# Changes to a minibinder against an ArsR family regulator

The starting design was an 87-residue minibinder that lay with two helices against an ArsR family transcriptional regulator from Micrococcales.

Target sequence: MAAEAGLEATAALFKVLGSESRLILLRLLSSKPATVGELTGLSGMSQPLVSQHLKTLRQAGIITVSRIGREAEYQLADHHIAHVVDDAIAHVTEDTPEEKE

Starting design: SQDEIDEEIGKIFVGMSKILNVPIDALTLILKNLKEAGASKRSISIVKAALDLAKDVNDAVADSQYKFEKKVNPRRAAERARRGGPQ

Backbone model:
Amino acid sequence: MAAEAGLEATAALFKVLGSESRLILLRLLSSKPATVGELTGLSGMSQPLVSQHLKTLRQAGIITVSRIGREAEYQLADHHIAHVVDDAIAHVTEDTPEEKE
Amino acid sequence: SQDEIDEEIGKIFVGMSKILNVPIDALTLILKNLKEAGASKRSISIVKAALDLAKDVNDAVADSQYKFEKKVNPRRAAERARRGGPQ
């Protein structure tokens, strides 16, 4: 079936998205591009952990990096990723009584 | 002290992630070279599976590190990362 390669890649995408700490970073990046330092401060994770997740997300093609002076600034690769993450968050926060965390 | 133990555990997580990135980077390069050289689909599939496994292990390390960091005092962990725990 012609869609089989697409489903395999899609499953791999969802596997990368299936990490709470990576979703925290993706939610922050949905608002605006950010540096490692900004993400570290906003997320409360250590810089080594943030850096590792950004590497994983970049290797998966979910985010891109641009140079702004001496710093790297990260952003979501496209609208599709932003919509998937935002819709998933909206779904679980609207449909679960336990969302009060 | 508990603060010293927490610092050492944090260093272990960082070290494990650095160690696991080595085979990930190597297998990524190997996979790229095999595709460019026109290697067999079977050879490419084997290297891809090894790469995916290495990524899965590294993800598990990162998830465990996240849970650990939530458990410890974020202020002290941030101070240690700034001073003594870069990768």

All structures and outcomes below reflect computed predictions of the interface rather than laboratory measurements.

On the binder's first helix, Val14 rested against target Pro48, Ser17 and Asn21 hydrogen-bonded to Gln52, and Asp25 paired with Lys55. On its second helix, Asp56, Asp59 and Lys70 formed salt bridges with target Lys15, Arg22 and Glu20, respectively, while Asp63 hydrogen-bonded to Ser19 and Glu69 to Ser46. Binder Gln65 touched target Leu49, and Tyr66 lay across Glu20, Ser21, Ile24, Met45 and Leu49.

Each round changed the current lead, meaning the best design up to that point.

## Round 1: D56E and D63N

The D56E/D63N variant was assessed first, and its predicted binding was on par with that of the starting design. Glu56 kept the salt bridge to target Lys15 despite its extra length, and Asn63 kept the hydrogen bond to Ser19, suggesting that this bond needed no negative charge. Neither change was retained.

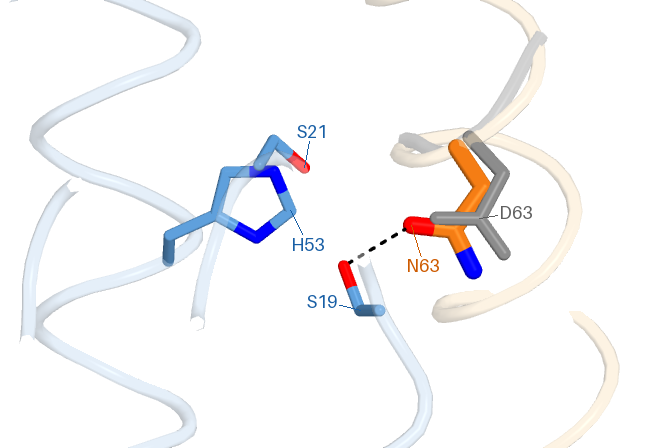
D63N beside target Ser19, Ser21 and His53, with the old side chain in gray, the new one in orange and target residues in blue. Throughout, dashed lines are the polar contacts of just the one model drawn; the discussion ignores those that don't recur across predictions.

## Round 2: A62E, E69S and K70Y

A62E, E69S and K70Y rendered the binder far less potent in the prediction and were discarded. Previously, Ala62 had grazed target Leu49 and His53, Glu69 had hydrogen-bonded to both the backbone and side chain of Ser46, and Lys70 had paired with Glu20. The variant could not be placed reliably. Crowding at position 62, serine's short reach and the loss of a positive charge were all plausible causes.

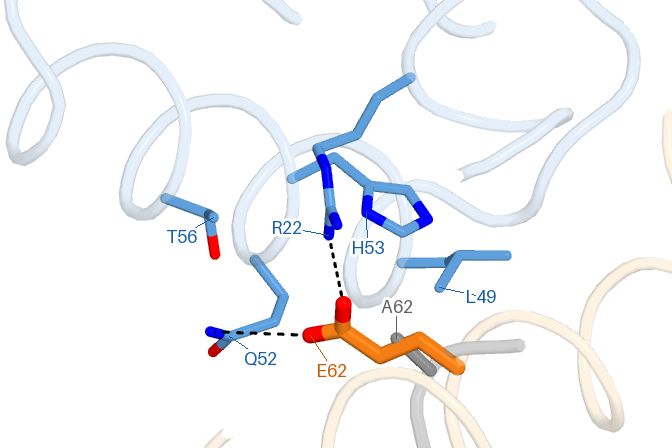
A62E among target Arg22, Leu49, Gln52, His53 and Thr56.

## Round 3: D63H and Y66S

The affinity of the D63H/Y66S variant was estimated to be far below that of the current lead, which stayed in place. No dependable binding arrangement emerged. Serine probably could not cover the hydrophobic patch of target Ile24, Met45 and Leu49 as the tyrosine ring had, although histidine may also have disrupted the hydrogen bond from position 63 to Ser19.

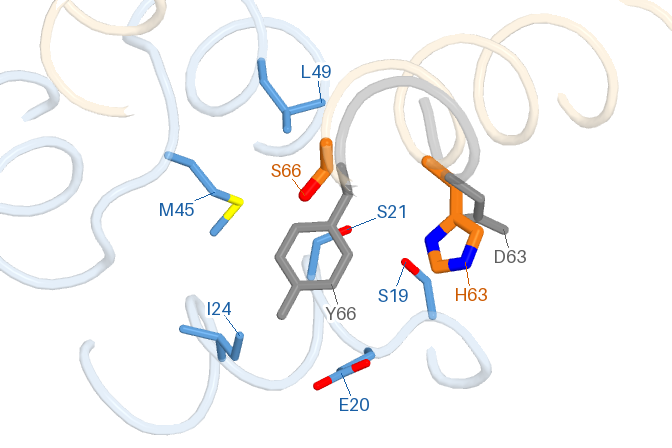
Y66S and D63H, laid onto the earlier design's pose, near target Ser19, Glu20, Ile24, Met45 and Leu49.

## Round 4: D56Y and D59W

In the computational screen, D56Y and D59W were predicted to weaken binding greatly, and both were dropped. Bulky, neutral rings replaced the aspartates that had paired with target Lys15 and Arg22. The binder's position became uncertain, so lost charge complementarity and steric crowding remained possible explanations only.

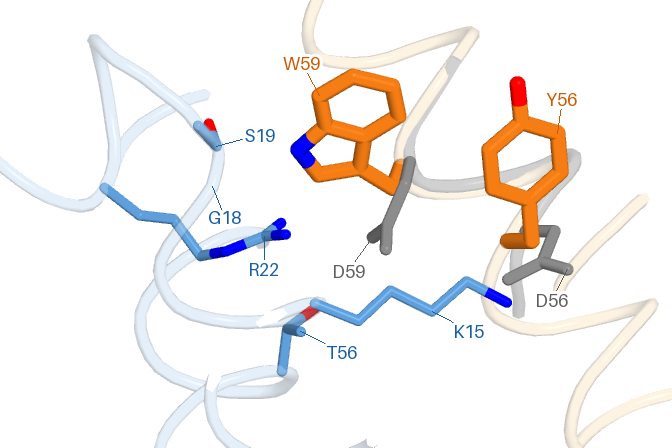
D56Y and D59W, superimposed on the earlier design's pose, near target Lys15, Ser19, Arg22 and Thr56.

## Round 5: D59Y and N73R

When the D59Y/N73R variant was assessed, its predicted binding was stronger than that of the current lead. Position 59 gave up its salt bridge to target Arg22 and instead laid a ring against Lys15, Val16 and Thr56. Arg73 brushed target Ser43 and Gly44, whereas Asn73 had made no stable contact. Elsewhere, binder Ser17 lost its hydrogen bond to Gln52 but stayed against it.

The new packing may have outweighed the lost polar interactions, but its contribution could not be separated from that of Arg73. Both changes were carried forward.

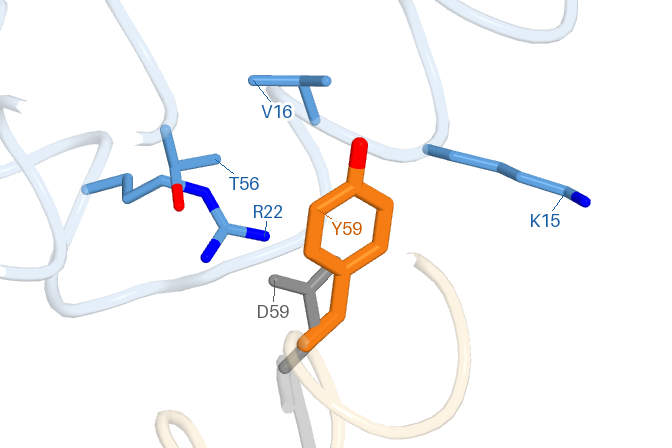
D59Y with target Lys15, Val16, Arg22 and Thr56.

## Round 6: S17L, A62Y and Q65W

S17L, A62Y and Q65W left the binder much less potent as modelled, and none was kept. Ser17 had sat against target Gln52, Ala62 near Leu49 and His53, and Gln65 against Leu49. Enlarging them together may have overfilled the space along this target helix, though there was no trustworthy complex to confirm it.

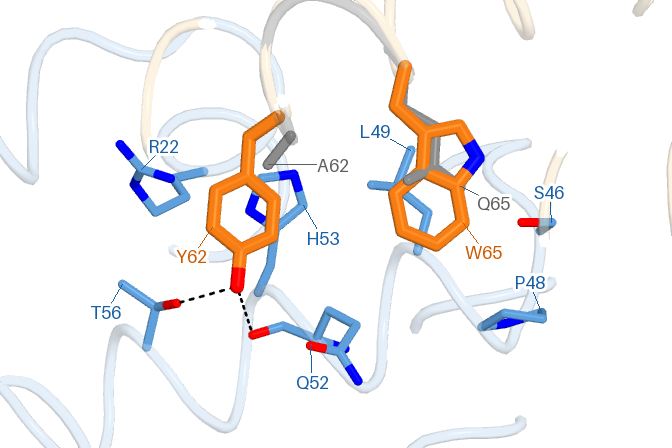
A62Y and Q65W beside target Pro48, Leu49, Gln52 and His53.

## Round 7: S17N, K18E and A62L

With S17N, K18E and A62L, estimated affinity was lower than that of the current lead, and the variant was set aside. Asn17 met target Gln52 much as serine had, and position 18 made no lasting contact before or after. Leu62 pressed against target Leu49, Gln52 and His53, while a salt bridge between binder Lys48 and target Glu8 disappeared. Leucine may have been large enough to shift the binder, although the charge reversal at position 18 could also have mattered.

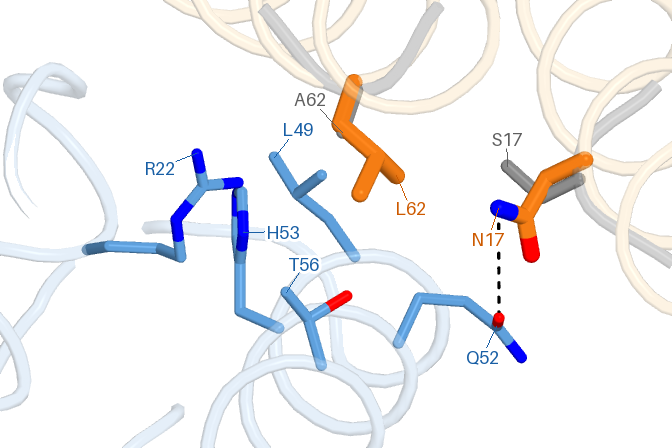
A62L and S17N near target Leu49, Gln52 and His53.

## Round 8: N58V and E69D

N58V and E69D were predicted to weaken binding sharply and were not adopted. Asn58 had only skimmed target Gln52, whereas Glu69 had hydrogen-bonded to Ser46 and leaned on Leu49. The variant had no well-defined placement. Aspartate keeps the charge but is one methylene shorter, so it may have failed to reach Ser46; valine, a relatively poor helix former, may also have strained the second helix.

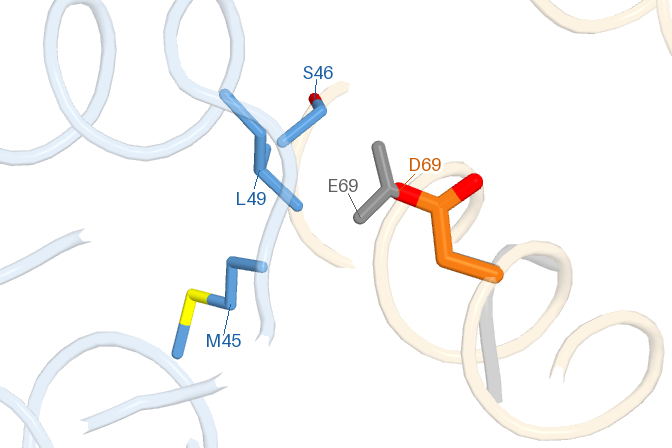
E69D beside target Met45, Ser46 and Leu49.

## Round 9: Y66N and R73Y

For the Y66N/R73Y variant, computed binding was far weaker than that of the current lead, which was retained. The complex could not be modelled with confidence. Arg73 had made only glancing contact with target Ser43 and Gly44, so losing the Tyr66 ring from the hydrophobic patch seemed the likelier cause, consistent with round 3.

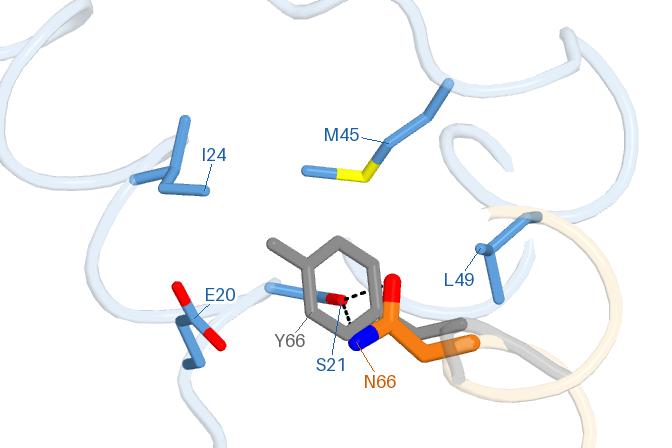
Y66N with target Glu20, Ser21, Ile24, Met45 and Leu49.

## Round 10: N58S, Y66W and P74A

N58S, Y66W and P74A made the binder more potent in the prediction, and all were carried forward. Trp66 covered the same target residues as tyrosine, though in this model it lacked the hydrogen bond to Glu20. Position 58 still only grazed Gln52, and position 74 had no stable target contact.

The contacts alone did not explain the gain. The larger indole may have covered the hydrophobic patch more fully, or replacing proline with alanine may have steadied the second helix.

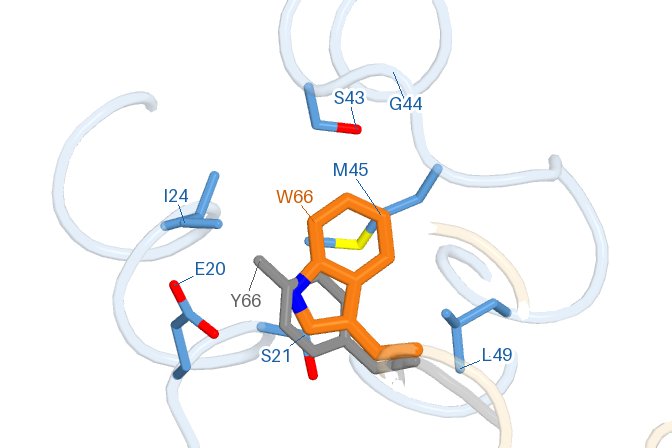
Y66W among target Glu20, Ser21, Ile24, Met45 and Leu49.

## Round 11: D56Q, A62D and W66T

The estimated affinity of the D56Q/A62D/W66T variant was far lower than that of the current lead, and it was discarded. The changes neutralized the partner of target Lys15, introduced a carboxylate near Leu49 and removed the ring covering Ile24 and Met45. With no reliable placement of the binder, any of these could have been responsible.

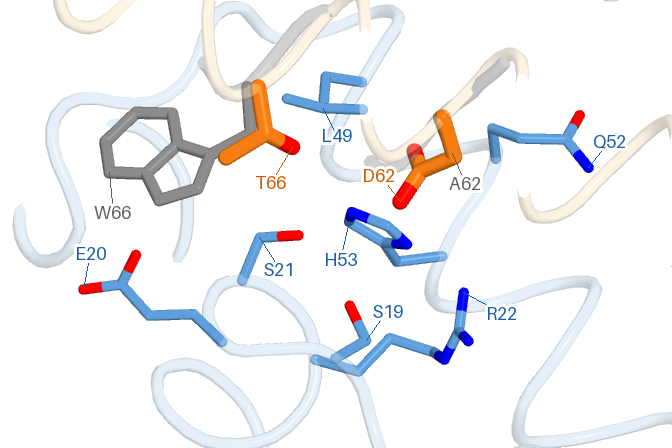
W66T and A62D, laid onto the earlier design's pose, near target Glu20, Ser21, Leu49 and His53.

## Round 12: A62T and Q65M

In the screen, A62T and Q65M were predicted to leave binding about the same. Thr62 settled against target Leu49, Gln52 and His53, where alanine had made little contact. Met65 reached Pro48 as well as Leu49, and binder Trp66 gained a hydrogen bond to Glu20. These added contacts brought no evident benefit, and the current lead stood.

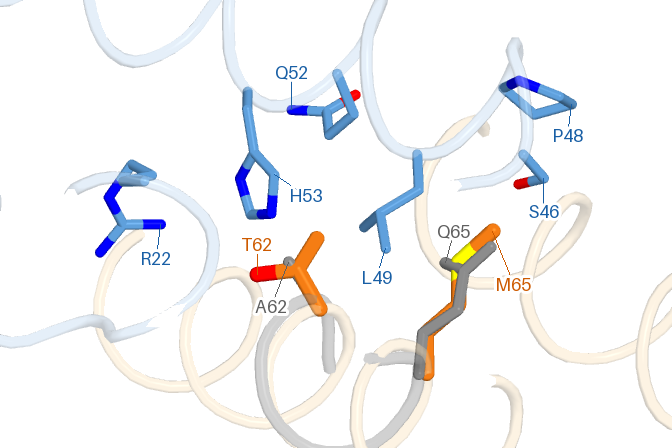
A62T and Q65M beside target Pro48, Leu49, Gln52 and His53.

## Round 13: N33E and A62T

The N33E/A62T variant was assessed next, and its predicted binding was stronger than that of the current lead. Thr62 again fitted against target Leu49, Gln52 and His53, while position 33, on the first helix, had no persistent target contact as either residue.

Threonine may have filled this space without the crowding suspected for leucine. Given round 12, however, either Met65 had offset its benefit or Glu33 helped indirectly. Both N33E and A62T were carried forward.

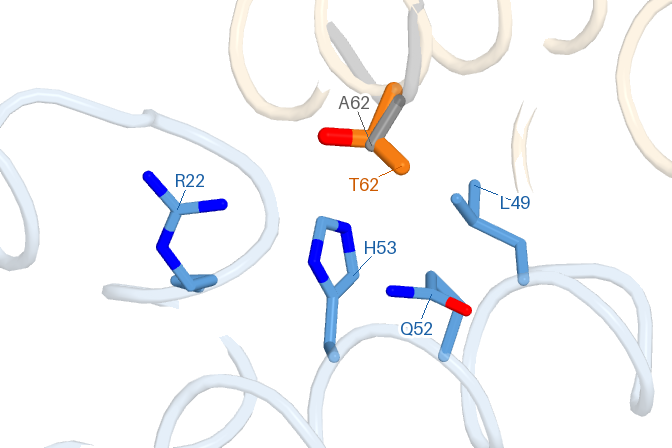
A62T with target Arg22, Leu49, Gln52 and His53.

## Round 14: W66R and E69T

W66R and E69T rendered the binder far less potent as modelled, and neither was kept. In the current lead, Trp66 hydrogen-bonded to target Glu20 and covered the hydrophobic patch, while Glu69 held Ser46. The variant found no convincing binding position. Arginine's charge probably suited the patch poorly despite the nearby Glu20, and threonine may have been too short to reach Ser46.

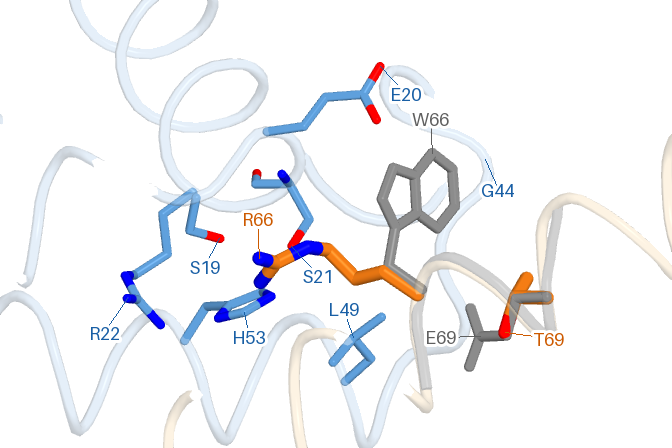
W66R and E69T, superimposed on the earlier design's pose, near target Glu20, Ser21, Gly44 and Leu49.

## Round 15: Y59D and W66Y

The affinity of the Y59D/W66Y variant was estimated to be close to that of the current lead, which stayed unchanged. Asp59 traded the ring's packing for its original salt bridge to target Arg22, and Tyr66 covered the patch and hydrogen-bonded to Glu20. Binder Asp63 lost its bond to Ser19, and Arg73 its packing against Gly44.

That both reversions were tolerated together suggested that the gains of rounds 5 and 10 may have owed something to the accompanying changes.

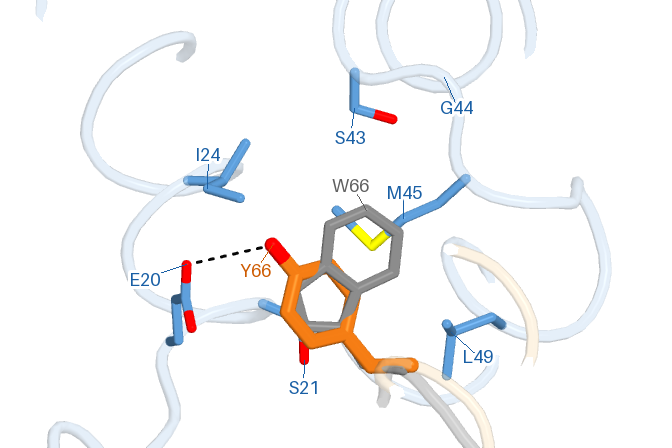
W66Y beside target Glu20, Ser21, Ile24, Met45 and Leu49.

## Round 16: S58N and Y59F

S58N and Y59F were predicted to weaken binding and were not adopted. Asn58 remained at the fringe of target Gln52. Phe59 kept tyrosine's contacts with Lys15, Val16 and Thr56 and also met Arg22, while binder Asp63 lost its hydrogen bond to Ser19, a loss tolerated in round 15. The tyrosine hydroxyl may have suited this partly polar site, but an effect of S58N could not be excluded.

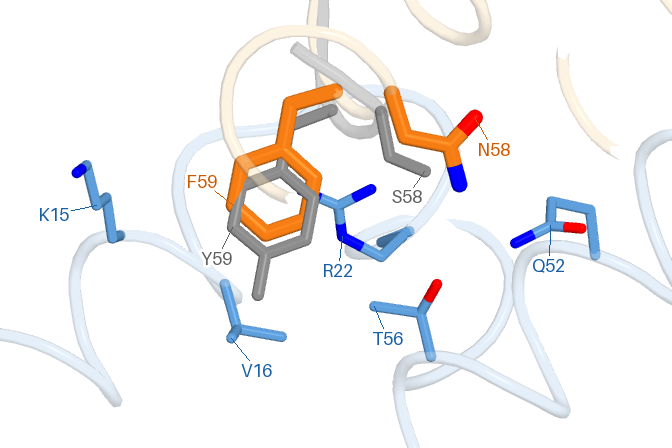
Y59F and S58N with target Lys15, Val16, Arg22, Gln52 and Thr56.

## The final design and what the target favored

The best design came from round 13 and carried N33E, N58S, D59Y, A62T, Y66W, N73R and P74A. It was predicted to bind far better than the starting design, with a confidently modelled interface.

Final design: SQDEIDEEIGKIFVGMSKILNVPIDALTLILKELKEAGASKRSISIVKAALDLAKDVSYAVTDSQWKFEKKVRARRAAERARRGGPQ

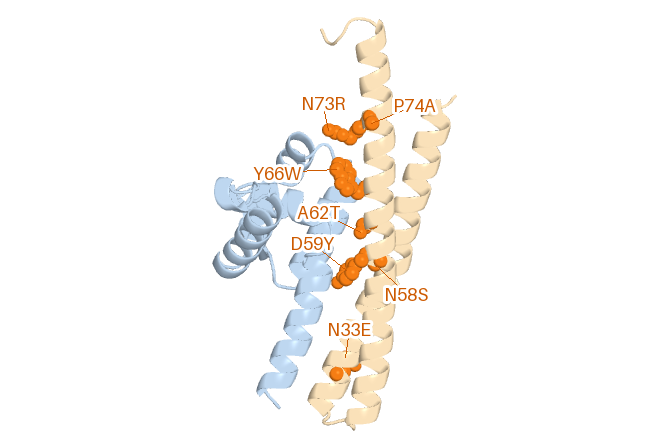
The final complex, with the target in pale blue, the binder in pale orange and side chains that differ from the start as orange spheres.

The predictions favored an aromatic residue, tryptophan or tyrosine, at binder position 66, over target Ile24, Met45 and Leu49, and a glutamate at position 69 to reach Ser46. Every variant lacking either fared far worse, though each also carried other changes. Position 62, facing target Leu49, Gln52 and His53, suited a small, neutral residue such as threonine or alanine. Position 59 accepted either tyrosine against Lys15, Val16 and Thr56 or aspartate paired with Arg22.

Around this center, the favored designs matched the target's polar groups: an acid at position 56 for Lys15, a hydrogen-bonding residue at 63 for Ser19, lysine at 70 for Glu20 and arginine at 73, which in the final model bonded to the backbone of Gly44. On the first helix, Val14, Ser17, Asn21 and Asp25 lined the target helix from Pro48 to Gln59, though their requirements went largely untested. The predictions argued against removing the ring at 66, shortening the side chain at 69, placing bulk or negative charge at 62, and replacing the acids at both 56 and 59 with large rings.